# A nanobody against the helices and loops of a DUF4375 protein

The surface this nanobody covers belongs to a DUF4375 domain-containing protein from a Rhodobiaceae bacterium. It consists of a helical face, with hydrophobic side chains between charged ones, and a neighboring helix that ends in an acidic loop. All structures and outcomes here come from a predictive model, and none has been tested experimentally.

Target sequence: MNKNMPACEQDPEKFKYLIQVIKDLLVTQIILTKKSGGQLLNEGEFINTLPKKKFIYGYLTGFITCFLQITIFNDTVSINKALLSFFHGFYGKKQAITIISNTQKYYKEGKLYKEGFETGYNESKELQEGPEDTLITGLAKYLESIEKK

Starting nanobody: EVQLVESGGGLVQAGDSLRLSCTASGRTSSIYLTAWFRQAPGKEREFVSVINWVNDKTDYADSVRGRFSISADSAKNTVYLQMNSLKPEDTAVYYCAVTTKYRKTPSPRESDYDHWGQGTQVTVSS

Predicted structure:
């Protein structure tokens, strides 16, 4: 019976920990590039902290997916729950649903989504399999490249 | 910041068991490895055991392998060291330590840990 349950339901406290780990890794990149604007809620909610850019959508999807794939939370339901949580946190519920519903189209149509996905996935993989001093900078570099006065 | 509180030390007889606890508070999502080290009087501090919170990989010093077991409880932000078949040579102050730099491989190196508890005394009588 419980063997058919998604991992995020079987061990919700470990899932919560891993979500917070991922959040901290991503937030560190955001904080390092933001001189102004963008705020994160202390109680775990995000509000408008990231621009609506296909590179960022791809980066988040690739990073979160790869990160969870090396854990017990590698089932589709657990990964999708995490993705919804992060997109909801960064963009709000309505925009999160829009982004997630259009993932296949974004990947097919957009070089930027695909580039973001590959960057995020590979950085998460390097964090797990590469040297212990691996840095994850792809989100930060992109945010710096689009930052305006 | 991260704070660590150890508990569970005490005086026991050879062959007994003890369970040490290391409870973390503060920004616990920044903790990736939690390790136990120990220091006997007049000796250098030595590695005992480590657990990686992300992937649950563990490691042990050869002197405790098979007798000690490390585990983590995410709901309580607590790492346990179960110490079985205790010997007088296990007598030491036991310290928990964490690294807040992401790591995938358990590390036995003292210099890789950036936050330390105050220690708890374990004394094993013969």
């Amino acid at each position: 019976m419980n063997k058919n349950m998604p991992a995020c339901e079987q061990d919700p406290e470990k899932f919560k920990y891993l979500i917070q780990v991922i959040k901290d890794l991503l937030v560190t990149q955001i904080i390092l590039t933001k001189k102004s604007g963008g705020q994160l809620l202390n109680e775990g909610e995000f509000i408008n902290t990231l621009p609506k850019k296909k590179f960022i959508y791809g980066y988040l999807t690739g990073f979160i997916t790869c990160f969870l794939q090396i854990t017990i939370f590698n089932d589709t339901v657990s990964i999708n729950k995490a993705l919804l949580s992060f997109f909801h946190g960064f963009y709000g519920k309505k925009q999160a649903i829009t982004i997630i519903s259009n993932t296949q189209k974004y990947y097919k149509e957009g070089k930027l989504y695909k580039e973001g996905f590959e960057t995020g996935y590979n950085e998460s993989k390097e964090l797990q399999e590469g040297p212990e001093d691996t840095l994850i900078t792809g989100l930060a570099k992109y945010l710096e490249s689009i930052e305006k006065k | 910041e991260v704070q660590l509180v150890e508990s569970g030390g005490g005086l026991v007889q050879a062959g007994d068991s003890l369970r040490l606890s290391c409870t973390a508070s503060g920004r616990t999502s920044s903790i990736y490895l939690t390790a136990w080290f120990r220091q006997a009087p007049g000796k250098e501090r030595e590695f005992v055991s480590v657990i990686n919170w992300v992937n649950d990989k563990t490691d042990y010093a050869d002197s405790v392998r098979g007798r000690f077991s490390i585990s983590a409880d995410s709901a309580k932000n607590t790492v346990y060291l179960q110490m079985n078949s205790l010997k007088p040579e296990d007598t030491a102050v036991y310290y928990c330590a964490v690294t807040t730099k992401y790591r995938k491989t358990p590390s036995p190196r003292e210099s890789d840990y950036d936050h330390w508890g105050q220690g708890t005394q374990v004394t094993v009588s013969s």

Numbering runs sequentially along each chain rather than following an antibody scheme. Every mutation is in the nanobody, and each step is compared with the parent sequence, the best design up to that point.

## CDR1 and CDR2 on the helical face

The first step, Y32I, replaces a CDR1 tyrosine that rests on the target's V21. The prediction is essentially unchanged, and the tyrosine stays. Isoleucine also reaches V21, suggesting that this contact needs no ring, although the binder's T105 loses a backbone hydrogen bond to the target's E132.

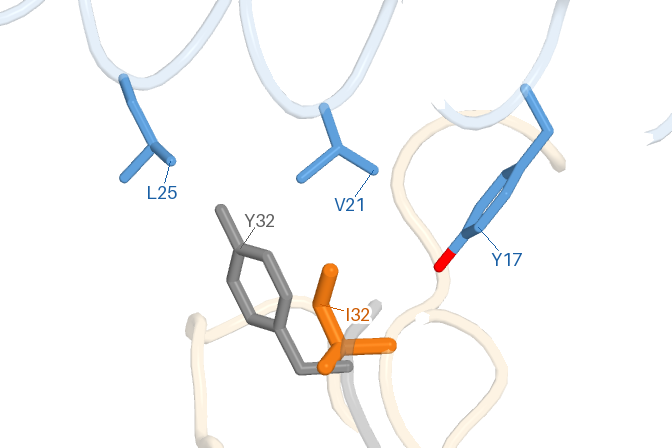
Y32I beside Y17, V21 and L25, with the old side chain gray, the new one orange and the target's residues blue. Here and below, any dashes link polar atoms that lie close in one sampled model; a bond that most other predictions lack is treated as absent in the text.

Next, R27P, Y32F and D56G alter, respectively, a salt bridge to the target's D24, the V21 contact and a CDR2 salt bridge to its K14. The variant is far less likely to bind, by the model, and is dropped. It has no reliable placement on the target. Removing both charges may be responsible, but the mutations cannot be judged separately.

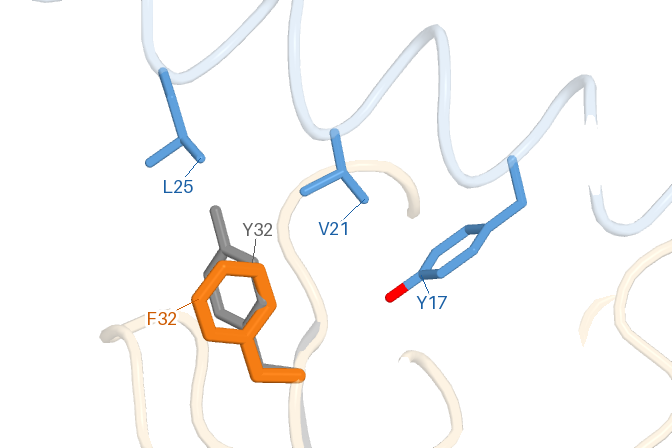
Y32F near target residues Y17, V21 and L25, with the variant overlaid on the parent's pose.

S29G removes a CDR1 side chain that lies against the target's Q20 and hydrogen-bonds to its D24. This design comes out ahead in the prediction and becomes the parent sequence. Glycine only grazes D24, and the binder's R27 loses its salt bridge there, but neighboring S30 now hydrogen-bonds to D24 through both backbone and side chain. Glycine's flexibility may let the loop settle differently.

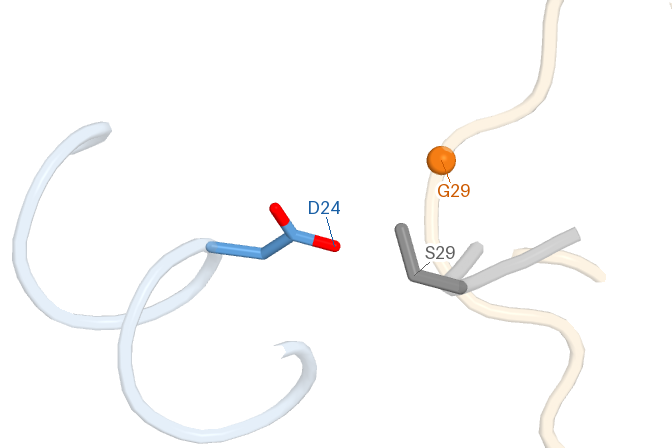
S29G beside the target's D24, with the old binder overlaid on the new pose.

In CDR2, W53I replaces a tryptophan that leans on the target's Y17 and makes a backbone hydrogen bond to its K14. Predicted binding is much worse, so the tryptophan remains. Isoleucine keeps both contacts, but the binder's V54 leaves Y17, and its framework residue S74 shifts from the target's E13 to K14. The broad indole may seat the loop in a way a smaller side chain cannot.

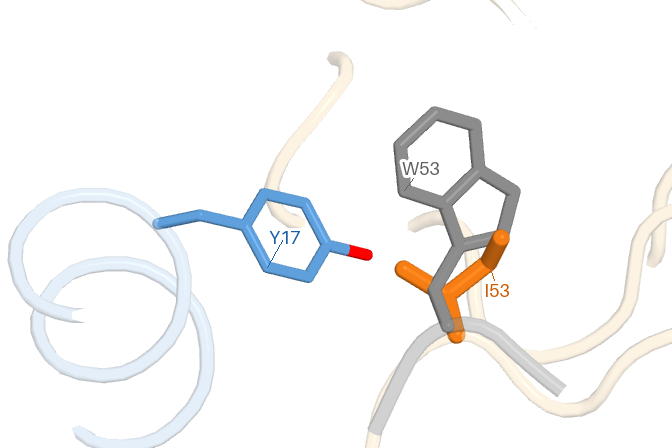
W53I against the target's Y17.

S30P changes the CDR1 serine that now touches the target's V21 and hydrogen-bonds to its D24. The variant is predicted to bind better, and the proline is carried forward. It nestles against the target's Y17, Q20, V21 and D24, while the binder's Y32 picks up a hydrogen bond to D24. This compact fit plausibly outweighs the contacts that the binder's V54 and Y102 lose with the target's F67.

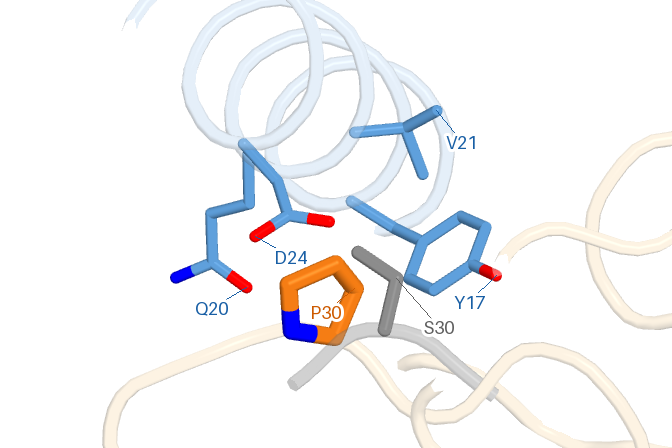
S30P among target residues Y17, Q20, V21 and D24.

V54I enlarges a CDR2 valine that touches the target's Y17. It finishes level with the parent sequence in the prediction and is not adopted. Isoleucine extends to the target's L18 and V21 as well, and the binder's K104 gains a salt bridge to E132. The contacts do not explain why this brings no benefit.

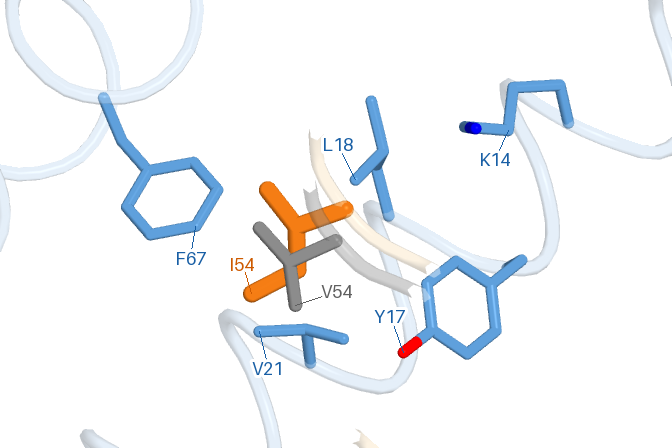
V54I among target residues K14, Y17, L18, V21 and F67.

## CDR3 and the acidic loop

The next step combines I31T, Y102V and R103L. In the binder, I31 of CDR1 bonds through its backbone to the target's Y17; in CDR3, Y102 covers the target's V21, L25 and L127, and R103 forms a salt bridge with its E132. The combination falls far behind in the prediction and is discarded. The model cannot settle on a complex, perhaps because hydrophobic coverage and a charge pair are reduced together.

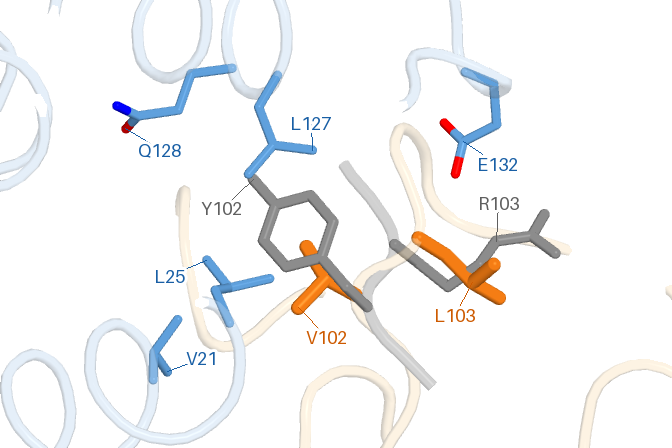
Y102V and R103L near target residues V21, L25, L127 and E132, overlaid on the parent's pose.

R103H alone changes the arginine paired with the target's E132. The variant is about as likely to bind, by the model, and the parent sequence stands. Histidine makes only glancing contact with E132, and the binder's K104 loses a hydrogen bond to the backbone of the target's L127. The arginine's salt bridge therefore seems dispensable.

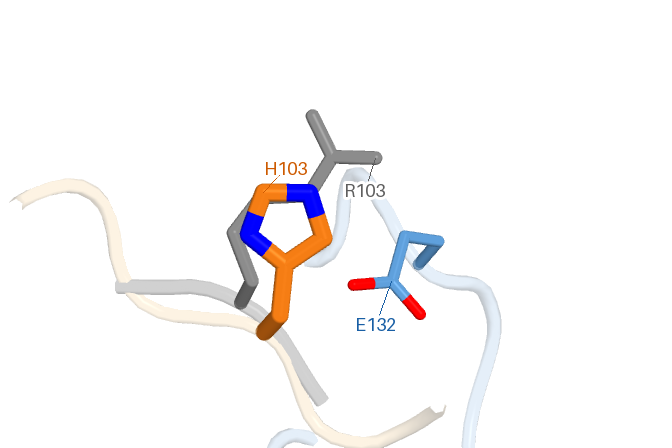
R103H beside the target's E132.

## The hydrophobic patch and its charged rim

I31M, Y32W and D56W together alter the residues that meet the target at Y17, at V21 and D24, and at K14, respectively. Predicted binding is far worse, and none is kept. No dependable pose emerges; the added bulk may crowd the helix just as a salt bridge is removed.

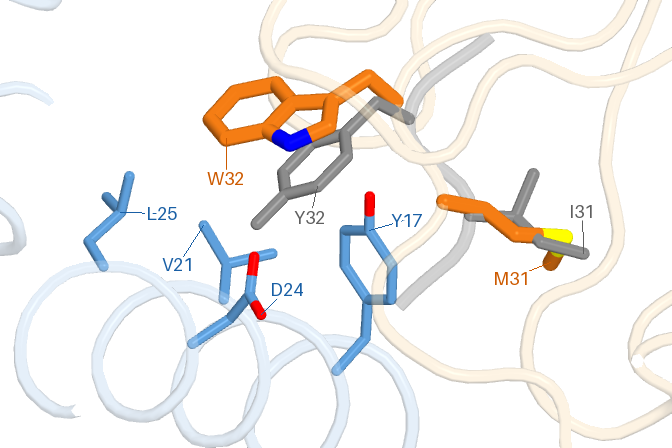
Y32W and I31M near target residues Y17, V21, D24 and L25, overlaid on the parent's pose.

D56W by itself replaces the aspartate that pairs with the target's K14. It too comes out far behind in the prediction and is rejected. Tryptophan lies against the lysine but cannot match its charge, and the binder's W53, V54 and S74 lose contacts with the target's K14, Y17 and E13, respectively. The salt bridge probably helps hold CDR2 in place.

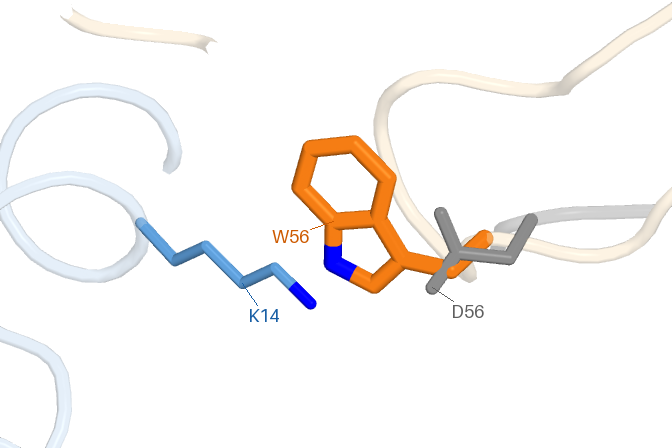
D56W beside the target's K14.

Y102I exchanges the CDR3 tyrosine spanning the target's V21, L25 and L127 for a branched side chain. By the model, binding becomes much less likely, so the tyrosine is retained. Isoleucine holds L25 and L127 but misses V21, and the binder's V54 slides from the target's Y17 to L18 and F67. Hydrophobicity without the ring's reach appears insufficient here.

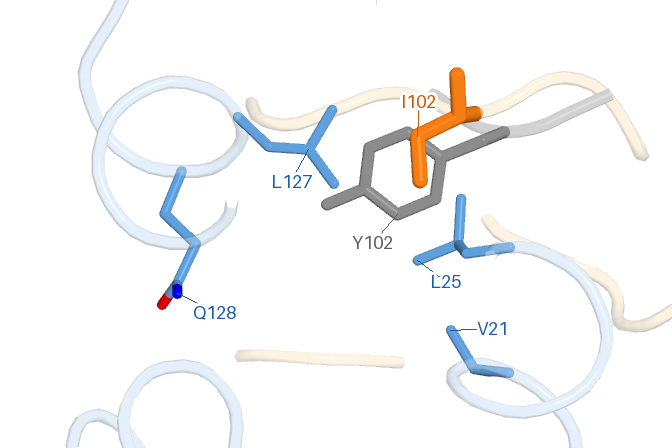
Y102I among target residues V21, L25, L127 and Q128.

P30W, R103D and T105S change the proline seated on the target's helix, the arginine paired with its E132, and a CDR3 threonine hydrogen-bonded to that same glutamate. The variant is predicted to bind far worse and is set aside. Its position on the target is uncertain. Tryptophan may be too large and aspartate may repel E132, but neither effect is isolated.

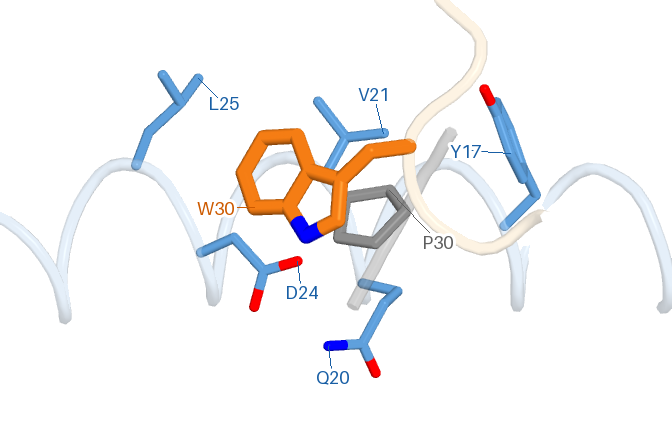
P30W among target residues Y17, Q20, V21, D24 and L25.

Another combination, P30Y, V54I and R103N, alters the same proline and arginine along with the valine on the target's Y17. It trails the parent sequence by a wide margin in the prediction and goes no further. The model finds no convincing arrangement. Because V54I alone is neutral, suspicion falls on bulk at position 30, asparagine at 103, or the mutations acting together.

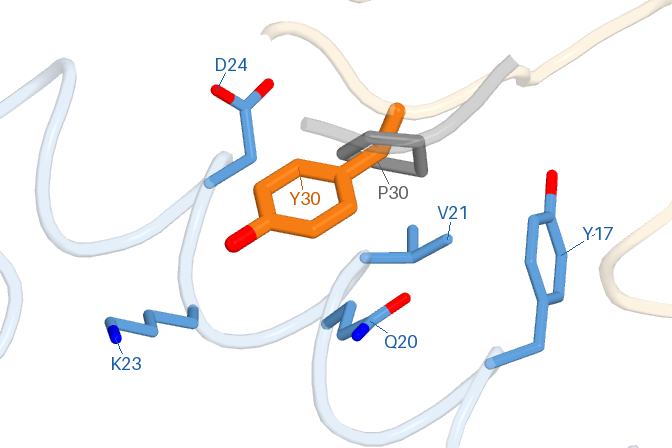
P30Y among target residues Y17, Q20, V21, K23 and D24.

V54D puts a charge in place of the valine touching the target's Y17. Predicted binding worsens sharply, and the mutation is dropped. Aspartate still meets Y17 and adds a backbone hydrogen bond to the target's K14. The likely cost is stripping water from a carboxylate beside a hydrophobic patch, which valine and isoleucine both avoid.

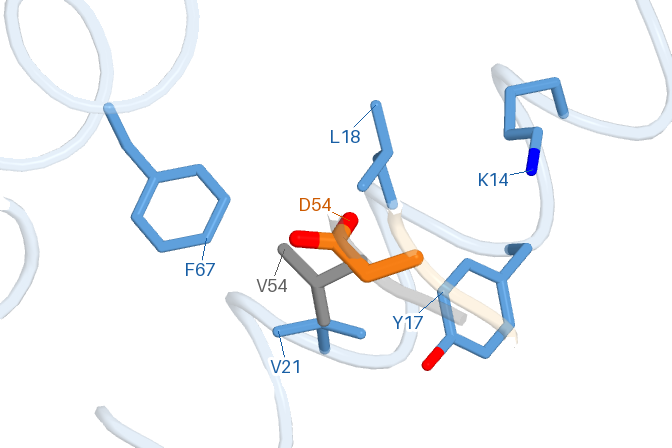
V54D among target residues K14, Y17, L18, V21 and F67.

## The target's loops and adjoining helices

N52E, V54I and K104H arrive together. In CDR2, N52 has no lasting target contact and V54 touches the target's Y17. In CDR3, K104 hydrogen-bonds to the target's backbone at L127, G130 and P131, and contacts its Q128 and E132. The variant is more likely to bind, by the model, and all three mutations enter the parent sequence.

The new E52 still has no steady partner, while I54 rests on the target's L18. H104 bonds to the target's backbone at Q128 and G130, lies along Q128, E129 and E132, and keeps its own backbone bond to E132. The binder's N55 gains a hydrogen bond to the backbone of the target's I70, while Y32 loses its bond to D24. A better fit to the target's loops may explain the gain, but no single mutation can be credited.

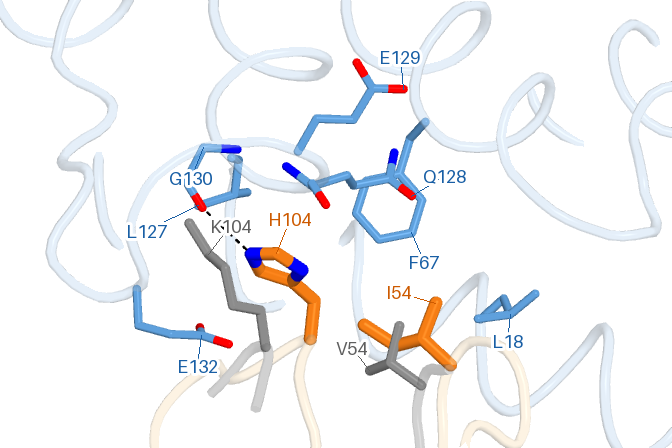
K104H and V54I with target residues L18, F67, Q128, E129, G130 and E132.

Y32W, N55R and D56Y then replace the residues that meet the target's V21, I70 backbone and K14. The prediction puts this variant far behind, leaving the parent sequence unchanged. No bound pose can be trusted. Loss of the K14 salt bridge is a plausible contributor, as with D56W, though all three side chains also grow.

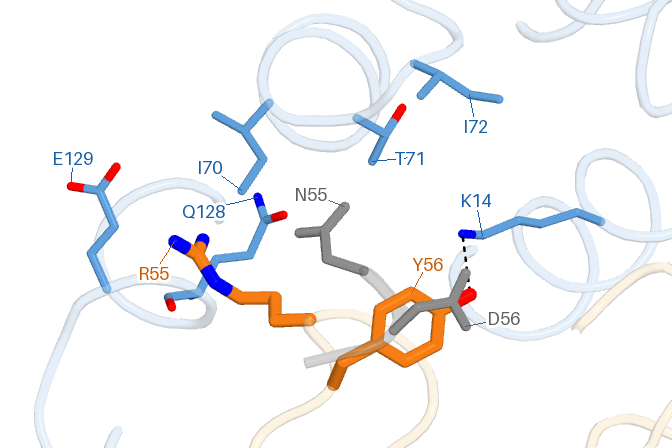
N55R and D56Y near target residues K14, I70, T71 and I72, overlaid on the parent's pose.

Y102N replaces the tyrosine that now lies against the target's L25, F67 and L127. The result is predicted to bind much worse and is not kept. Asparagine retains only L127, probably because it is too short and polar to cover this patch.

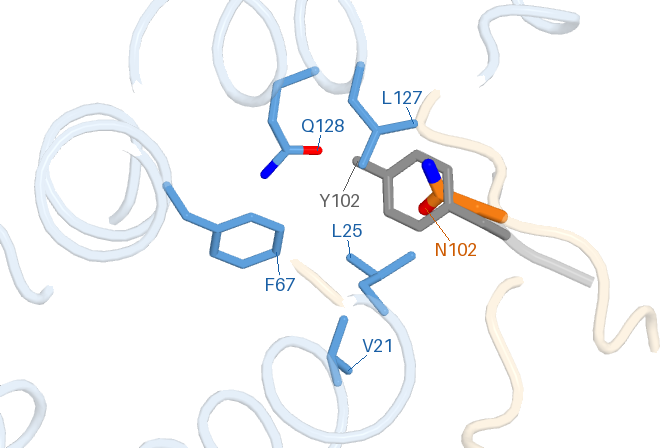
Y102N among target residues V21, L25, F67, L127 and Q128.

## The whole interface

The best design carries S29G, S30P, N52E, V54I and K104H. It is predicted to bind far better than the starting nanobody, and its interface is modelled with confidence.

Final nanobody: EVQLVESGGGLVQAGDSLRLSCTASGRTGPIYLTAWFRQAPGKEREFVSVIEWINDKTDYADSVRGRFSISADSAKNTVYLQMNSLKPEDTAVYYCAVTTKYRHTPSPRESDYDHWGQGTQVTVSS

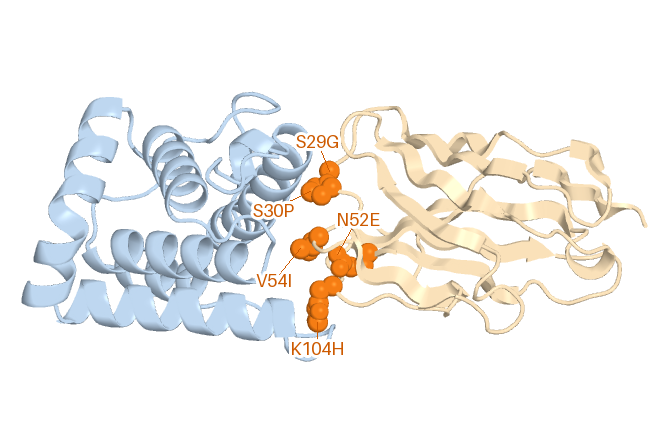
The final complex, with the target pale blue, the binder pale orange and side chains that differ from the start as orange spheres.

Along the helical face, the predictions favor a compact CDR1, with glycine at 29 and proline at 30 fitting against the target's Y17, Q20, V21 and D24. In CDR2 they favor tryptophan at 53 over the target's Y17, valine or isoleucine at 54, and aspartate at 56 opposite its K14.

In CDR3 they favor tyrosine at 102 across the target's L25, F67 and L127, followed by residues at 104 and 105 that hydrogen-bond to the acidic loop. Histidine at 104 is supported only as part of a combination. Positions 32 and 103 allow some latitude, accepting isoleucine and histidine, respectively.

The changes to avoid, by the model, are shrinking the aromatics at 53 or 102, placing an acid at 54 and giving up the acid at 56. Large rings at 30 and tryptophan at 32 are also suspect, although they appear only alongside other mutations.